Researcher: The target is a single-stranded DNA-binding protein from an unclassified Mesorhizobium. The site is a face of its beta sheet, together with an adjoining helix and loop.

Target sequence: MKSVNRVTIHGNVSSVAPFDKSTRVNIATARSWRAEQGHPKEASDWIQATIPEEKQAAWLGEDAKPGDVVFLEGRISNNSFKRHGETVYTTDLIASTFNAFPKPQSCSMRGPLSWRRHPEPWSA

Starting minibinder, 78 residues: GEAYINDNGFAIRMKDGKKPLFYFDRKKYVDEDGLSESSRIEIEIMIELLREYAKEYPEIKKEAEEAIRYLEKLLAEN

Modelled complex:
């Protein structure tokens, strides 16, 4: 039986941080629901993804910027390393594909969430 | 603007752009089993993004509309 370890993210770039052999991108996603008495509620999830140095670096690692629309696929990996004599455990999202495109200006936003809260960009 | 479209995908570039405004690589989304449901959803989102680009960037409106037709055909065939 084949294993499956796959994550798909669509959201917006919140930040981009270069590292020695990779680029880390923080991606804002939004979710909404109704709380008690029908009040609308919303929240952001900031998901950090690691883009290995050799993956799509020519277009994305140097040019991805806050606000860009992101399409990402990757895998989750648990890792550990030593820091100051202590073992640090991490859960990493490792991108296999990463595409970022300029955010349309018509999707005006108040912070990372706003463009997803406005239904008119993709509803008739 | 400028566009390159073939069986393997497309790229759209603004005039004087150093890199594509938008690109699509068919091999990343279509395999021997066709389109997965998540890939289908991503392509639908890309179509909406291209519609917004066509509204905002008149110089690539024609190219964006061609790219939309390419993606719509891909969805219909898979």
């Amino acid at each position: 039986m084949k294993s499956v370890n796959r994550v798909t993210i669509h959201g917006n770039v919140s930040s981009v941080a270069p590292f020695d052999k990779s680029t880390r991108v923080n991606i804002a996603t939004a979710r909404s629901w109704r709380a008690e008495q029908g009040h609308p509620k919303e929240a952001s999830d900031w998901i950090q993804a690691t883009i290995p140095e050799e993956k799509q670096a020519a277009w994305l690692g140097e040019d991805a910027k806050p606000g860009d629309v992101v399409f990402l696929e990757g895998r989750i990996s648990n890792n550990s390393f030593k820091r100051h004599g202590e073992t640090v455990y991490t859960t990493d999202l490792i991108a296999s594909t990463f595409n970022a495109f300029p955010k349309p200006q018509s999707c005006s936003m108040r912070g990372p969430l706003s463009w997803r809260r406005h239904p008119e960009p993709w509803s008739a | 603007g400028e566009a390159y479209i073939n069986d393997n995908g497309f790229a759209i570039r603004m005039k004087d752009g150093k890199k594509p405004l938008f690109y699509f690589d068919r091999k990343k989304y279509v395999d021997e089993d066709g389109l997965s449901e998540s890939s289908r959803i991503e392509i639908e989102i890309m179509i909406e993004l291209l519609r917004e680009y066509a509204k905002e960037y008149p110089e690539i409106k024609k190219e964006a509309e061609e790219a939309i037709r390419y993606l719509e055909k891909l969805l219909a065939e898979n």

Modeller: The structures and binding effects, however plausible, are computed rather than measured. The binder's first helix and third strand lie against target Phe71, Phe101 and Pro104, with polar contacts around them. Each mutant of the binder is compared with the parent, meaning the best design so far.

Researcher: How's binding affected by p.Tyr29Gln?

Modeller: Negatively, the prediction says. Binder Tyr29, in a loop, only grazes target Asn99, yet the glutamine mutant has no reliable placement on the target. So faint a contact doesn't explain the loss.

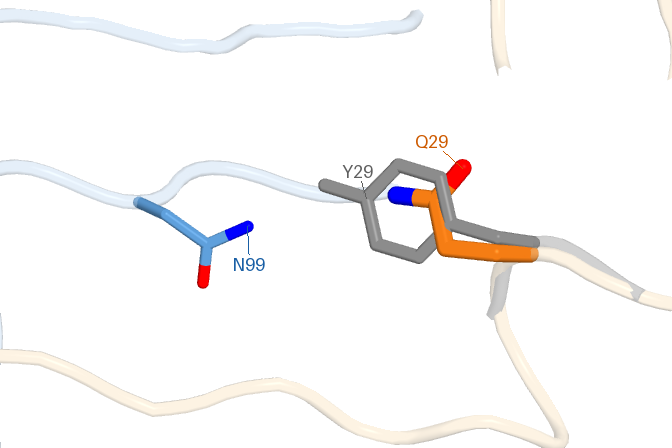
The p.Tyr29Gln mutant laid onto the parent's pose near target Asn99, with the old side chain gray, the new orange and target residues blue. Dashes in these pictures mark polar contacts in a single prediction; some don't hold up in repeat predictions, and the text doesn't count them.

Researcher: Describe how the p.Lys19Gly mutant binds compared with the parent.

Modeller: It is predicted to bind more weakly. The binder's loop residue Lys19 forms a salt bridge with target Asp63. Glycine removes the charge and may loosen the loop, which could be why the docking becomes uncertain.

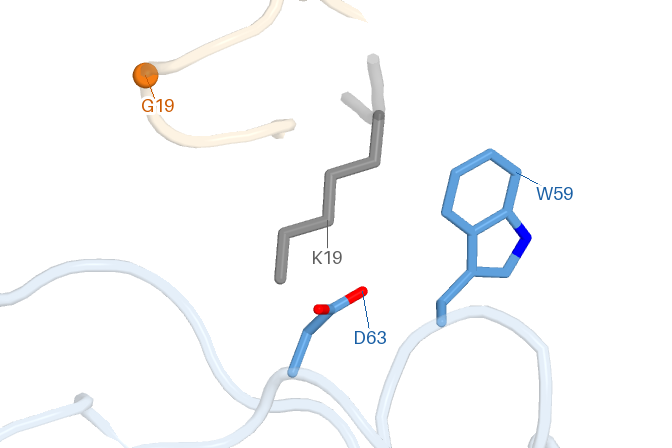
The p.Lys19Gly mutant overlaid on the parent's pose, with target Trp59 and Asp63.

Researcher: Would the binder bind better or worse after p.Phe22Glu?

Modeller: Worse, as modelled. Phe22, on the binder's third strand, rests against target Phe101. Glutamate yields no convincing pose, probably because a charged group is a poor partner for that ring.

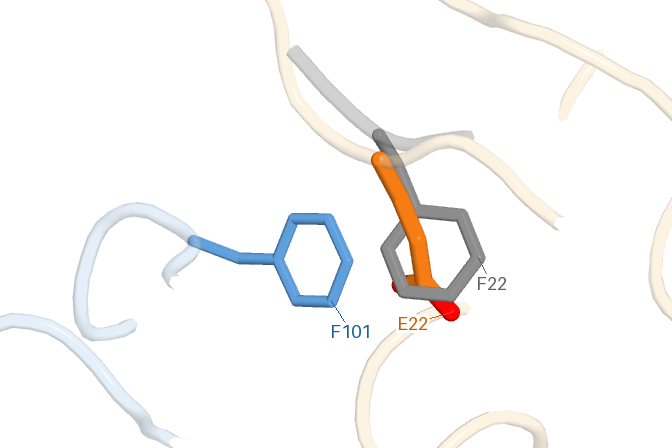
The p.Phe22Glu mutant overlaid on the parent's pose, with target Phe101.

Researcher: Estimate whether p.Phe22Tyr improves, impairs or maintains binding.

Modeller: It likely impairs it, going by the prediction. Tyrosine keeps the ring that meets target Phe101, but this mutant can't be placed reliably either. The position may be intolerant of even one added hydroxyl.

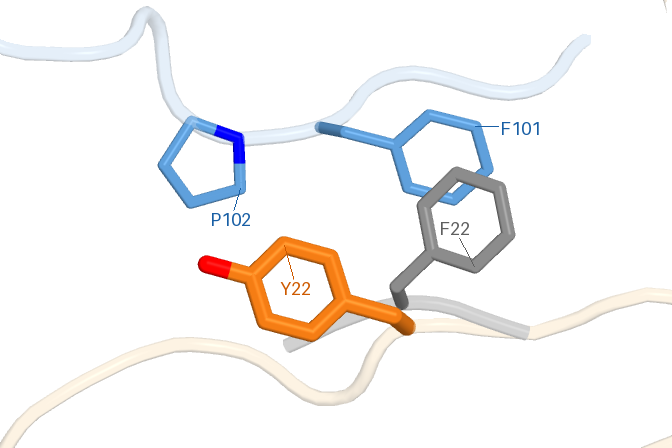
The p.Phe22Tyr mutant overlaid on the parent's pose, with target Phe101 and Pro102.

Researcher: How's binding affected by p.Leu49Ile?

Modeller: Negatively, as computed. Leu49, on the binder's first helix, nestles among target Val69, Phe101 and Pro104. Isoleucine is just as greasy but branches nearer the backbone, and its uncertain pose suggests that shape matters here.

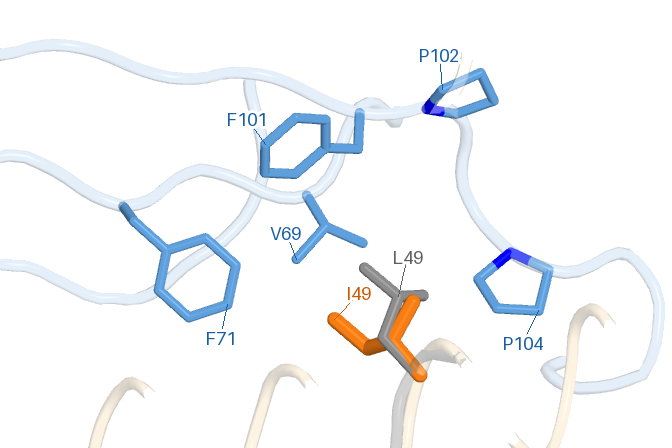
The p.Leu49Ile mutant overlaid on the parent's pose, with target Val69, Phe101 and Pro104.

Researcher: Describe how p.Tyr23Val compares with the parent.

Modeller: Weaker binding is expected. Tyr23, on the binder's third strand, hydrogen-bonds to target Asn99 and lies against both it and Phe101. Valine lacks the reach and the hydroxyl, which may be why no clear arrangement emerges.

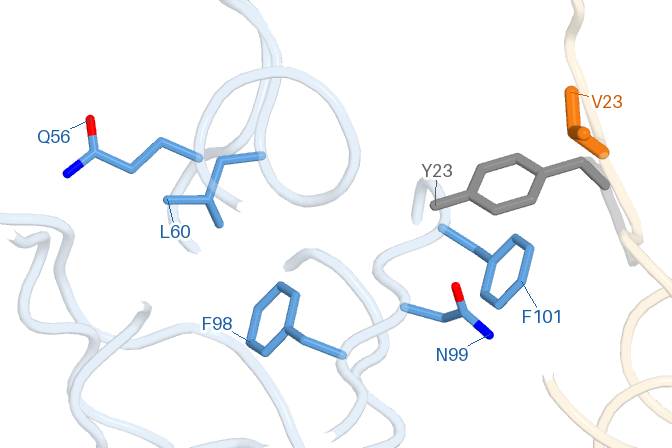
The p.Tyr23Val replacement, with target Leu60, Asn99 and Phe101.

Researcher: Would binding be better or worse after p.Ser36Ala?

Modeller: Neither, it is predicted to be similar. Serine and alanine at this binder loop position both just brush target Arg6, although the pose shifts. The hydroxyl seems dispensable, but the replacement isn't kept.

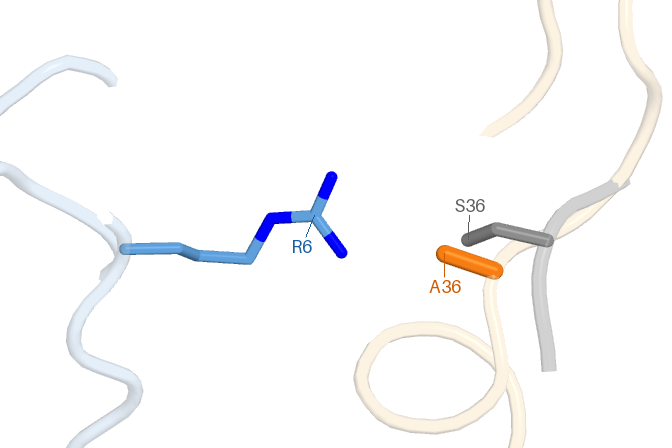
The p.Ser36Ala replacement, with target Arg6.

Researcher: Estimate the effect of p.Met14Pro together with p.Lys62Glu.

Modeller: The pair is predicted to impair binding. Neither binder Met14, in a loop, nor Lys62, on the second helix, steadily touches the target, so contacts don't explain the loss of a dependable pose. Either replacement might disturb the binder's own fold.

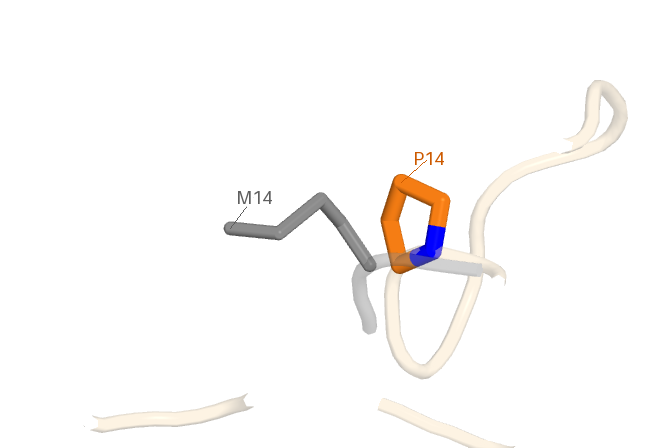
The p.Met14Pro replacement overlaid on the parent's pose, with no target residue near enough to draw.

Researcher: How's binding affected by p.Tyr53Lys?

Modeller: Negatively, in the prediction. Tyr53, on the binder's first helix, hydrogen-bonds to the backbone of target Pro102 and leans on Pro104. Flexible lysine probably can't do both jobs, and the mutant's placement is doubtful.

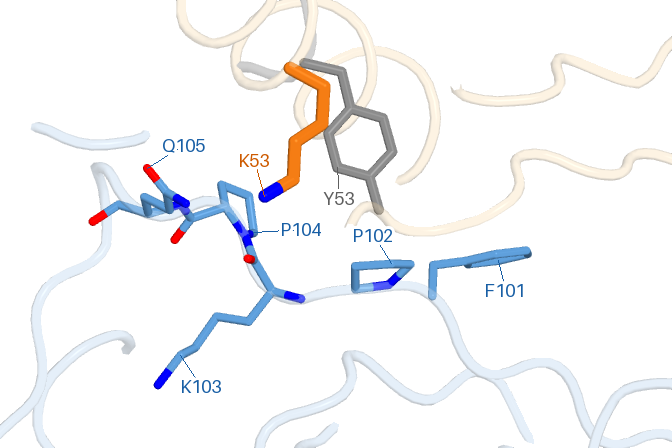
The p.Tyr53Lys mutant overlaid on the parent's pose, with target Pro102 and Pro104.

Researcher: Describe how a mutant with p.Pro20Val and p.Leu49Arg binds.

Modeller: More weakly than the parent, as modelled. The binder's loop residue Pro20 touches target Trp59, while binder Leu49 covers target Val69, Phe101 and Pro104. The mutant has no trustworthy pose. Burying arginine's charge is a plausible cause, but the two effects can't be separated.

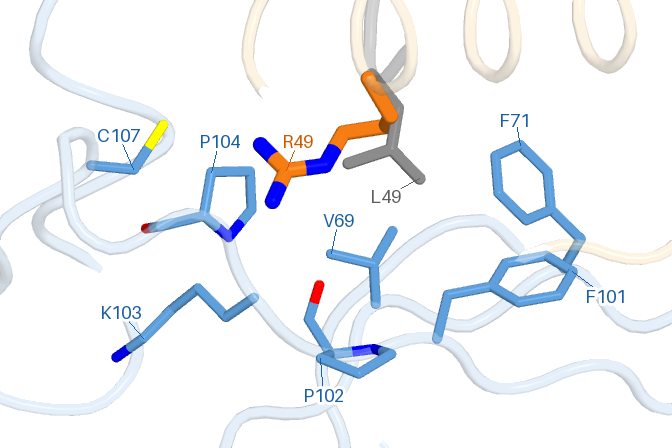
The p.Leu49Arg replacement overlaid on the parent's pose, with target Val69, Phe101 and Pro104.

Researcher: Would binding be better or worse after p.Lys19Asp?

Modeller: Worse, by the prediction. Aspartate would put a negative charge where binder Lys19 pairs with target Asp63, and the docking turns uncertain. As with glycine, losing the salt bridge may be the reason.

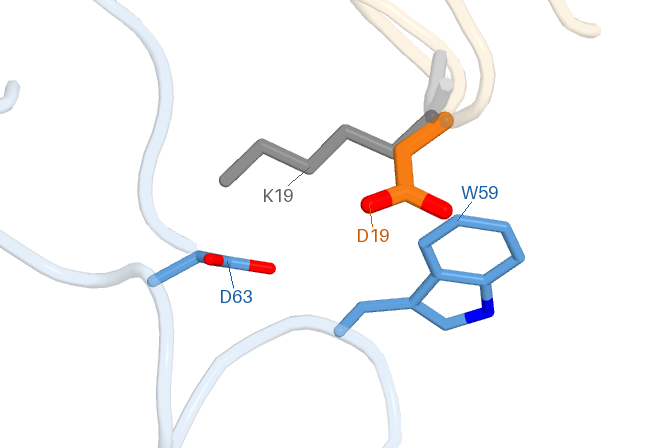
The p.Lys19Asp mutant overlaid on the parent's pose, with target Trp59 and Asp63.

Researcher: Estimate whether p.Ile45Leu improves, impairs or maintains binding.

Modeller: It likely improves it, as computed, and this mutant succeeds the starting design as parent. On the binder's first helix, leucine meets target His10 and Phe71 just as isoleucine does. The pose shifts, and binder Tyr23 stops resting on target Asn99. These contacts don't explain the gain, though leucine generally suits helices better.

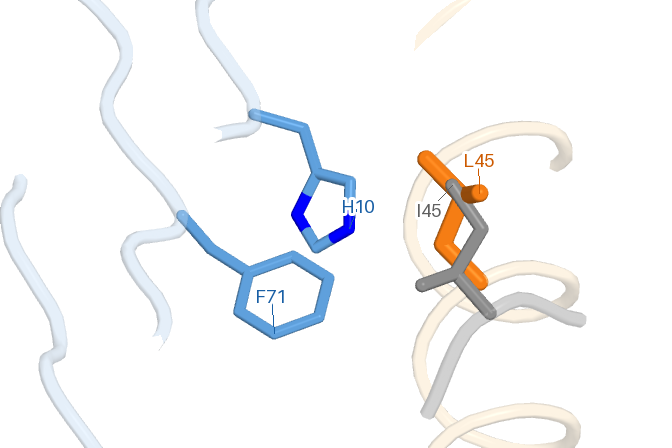
The p.Ile45Leu replacement, with target His10 and Phe71.

Researcher: How's binding affected by p.Tyr29Glu with p.Met46Ile?

Modeller: Very negatively, the prediction says. In the parent, Tyr29 skims target Asn99, and Met46 on the first helix presses against target Phe71. The mutant has no credible placement. The new charge, the stiffer branched side chain or both could be responsible.

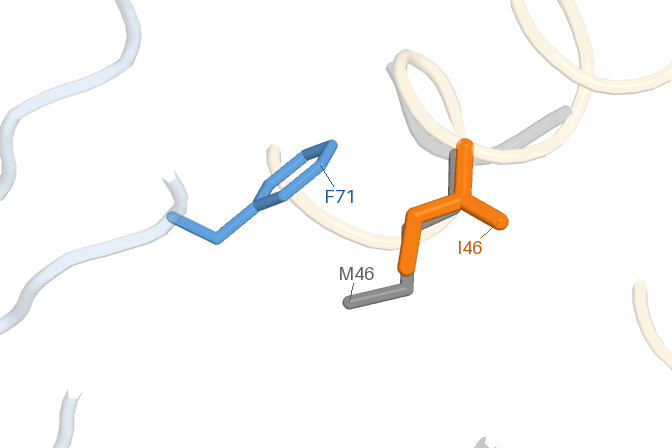
The p.Met46Ile replacement overlaid on the parent's pose, with target Phe71.

Researcher: Describe how p.Lys28Gln compares with the parent.

Modeller: It is predicted to bind far more tightly, and becomes the parent. The binder's loop residue Lys28 hydrogen-bonds to target Asn99, and glutamine keeps that bond while adding contact with target Thr97. Binder Tyr23 also settles against target Leu60 and Asn99, so the neutral amide may let this edge seat better. The gain comes despite binder Lys19 nearing the like charge of target Lys65, and binder Glu56 losing its bond to the backbone of target Ser106.

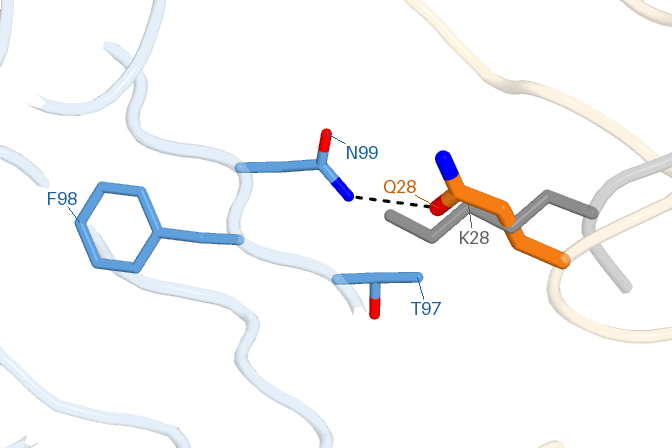
The p.Lys28Gln replacement, with target Thr97, Phe98 and Asn99.

Researcher: Would binding be better or worse after p.Glu42Leu?

Modeller: Better, as modelled, and it is carried forward. Glu42, on the binder's first helix, touches target Thr8 but sits near the negative target Glu73. Leucine contacts both of those and target Phe71, probably relieving repulsion while extending the hydrophobic patch. Binder Ser38 and Ser39 gain hydrogen bonds to target Glu73, as does binder Glu56 to target Ser106.

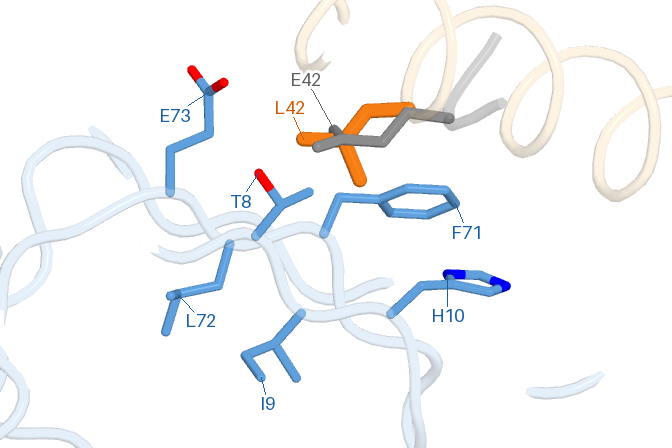
The p.Glu42Leu replacement, with target Thr8, Phe71 and Glu73.

Researcher: Estimate the effect of p.Ser39Lys with p.Glu56Ser.

Modeller: They are expected to improve binding, and both are kept. On the binder's first helix, Lys39 trades serine's hydrogen bond to target Glu73 for a salt bridge, and also hydrogen-bonds to target Thr97. At the helix's other end, Ser56 gives up glutamate's bonds to target Ser106 and only grazes target Pro104 and Gln105.

Elsewhere, binder Pro20, Met46 and Tyr57 gain contacts with target Trp59, Asn99 and Pro104, respectively. Binder Ser36 and Ser38 lose bonds to target Arg6, and binder Leu42 leaves target Glu73. The salt bridge is a tempting explanation, but neither replacement is tested alone.

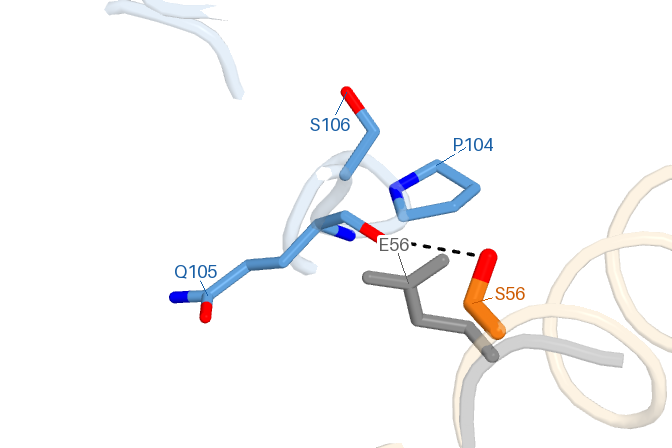
The p.Glu56Ser replacement, with target Pro104, Gln105 and Ser106.

Researcher: How's binding affected by p.Lys19Tyr?

Modeller: It isn't, really, in the prediction, so the parent stays. Binder Lys19 has no lasting target contact in this parent, and so no salt bridge to lose. Tyrosine reaches target Gly61, but the pose shifts and binder Pro20 leaves target Trp59, perhaps cancelling any benefit.

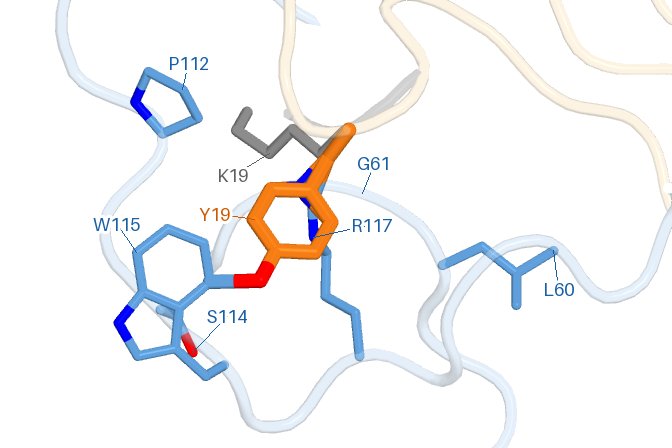
The p.Lys19Tyr replacement, with the parent overlaid on the mutant's pose near target Leu60, Gly61 and Trp115.

Researcher: Which design is best overall?

Modeller: The one carrying p.Lys28Gln, p.Ser39Lys, p.Glu42Leu, p.Ile45Leu and p.Glu56Ser. It is predicted to bind far better than the starting design, with a confidently modelled interface.

Its sequence: GEAYINDNGFAIRMKDGKKPLFYFDRKQYVDEDGLSESKRILIELMIELLREYAKSYPEIKKEAEEAIRYLEKLLAEN

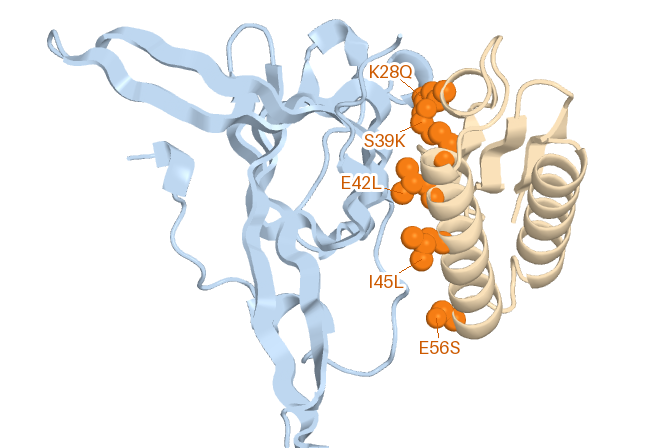
The whole final complex, with the target pale blue, the binder pale orange and side chains that differ from the start as orange spheres.

Researcher: What does this target want from a binder?

Modeller: The predictions favor a hydrophobic helix face, with binder Leu42, Leu45, Met46 and Leu49 around target Phe71. Shape appears to count, since leucine beats isoleucine at both 45 and 49. Aromatic side chains flank that core: binder Phe22 and Tyr23 on target Phe101, and binder Tyr53 and Tyr57 on target Pro104.

At the polar rim, they favor binder Gln28 and Tyr29 as hydrogen-bond partners for target Asn99. Binder Lys39 complements target Glu73, though its support comes from a paired replacement.

They argue against an acid at binder position 42, added polarity at 22, and giving up the rings at 23, 29 or 53. Binder Lys19 seems worth preserving as long as it pairs with target Asp63.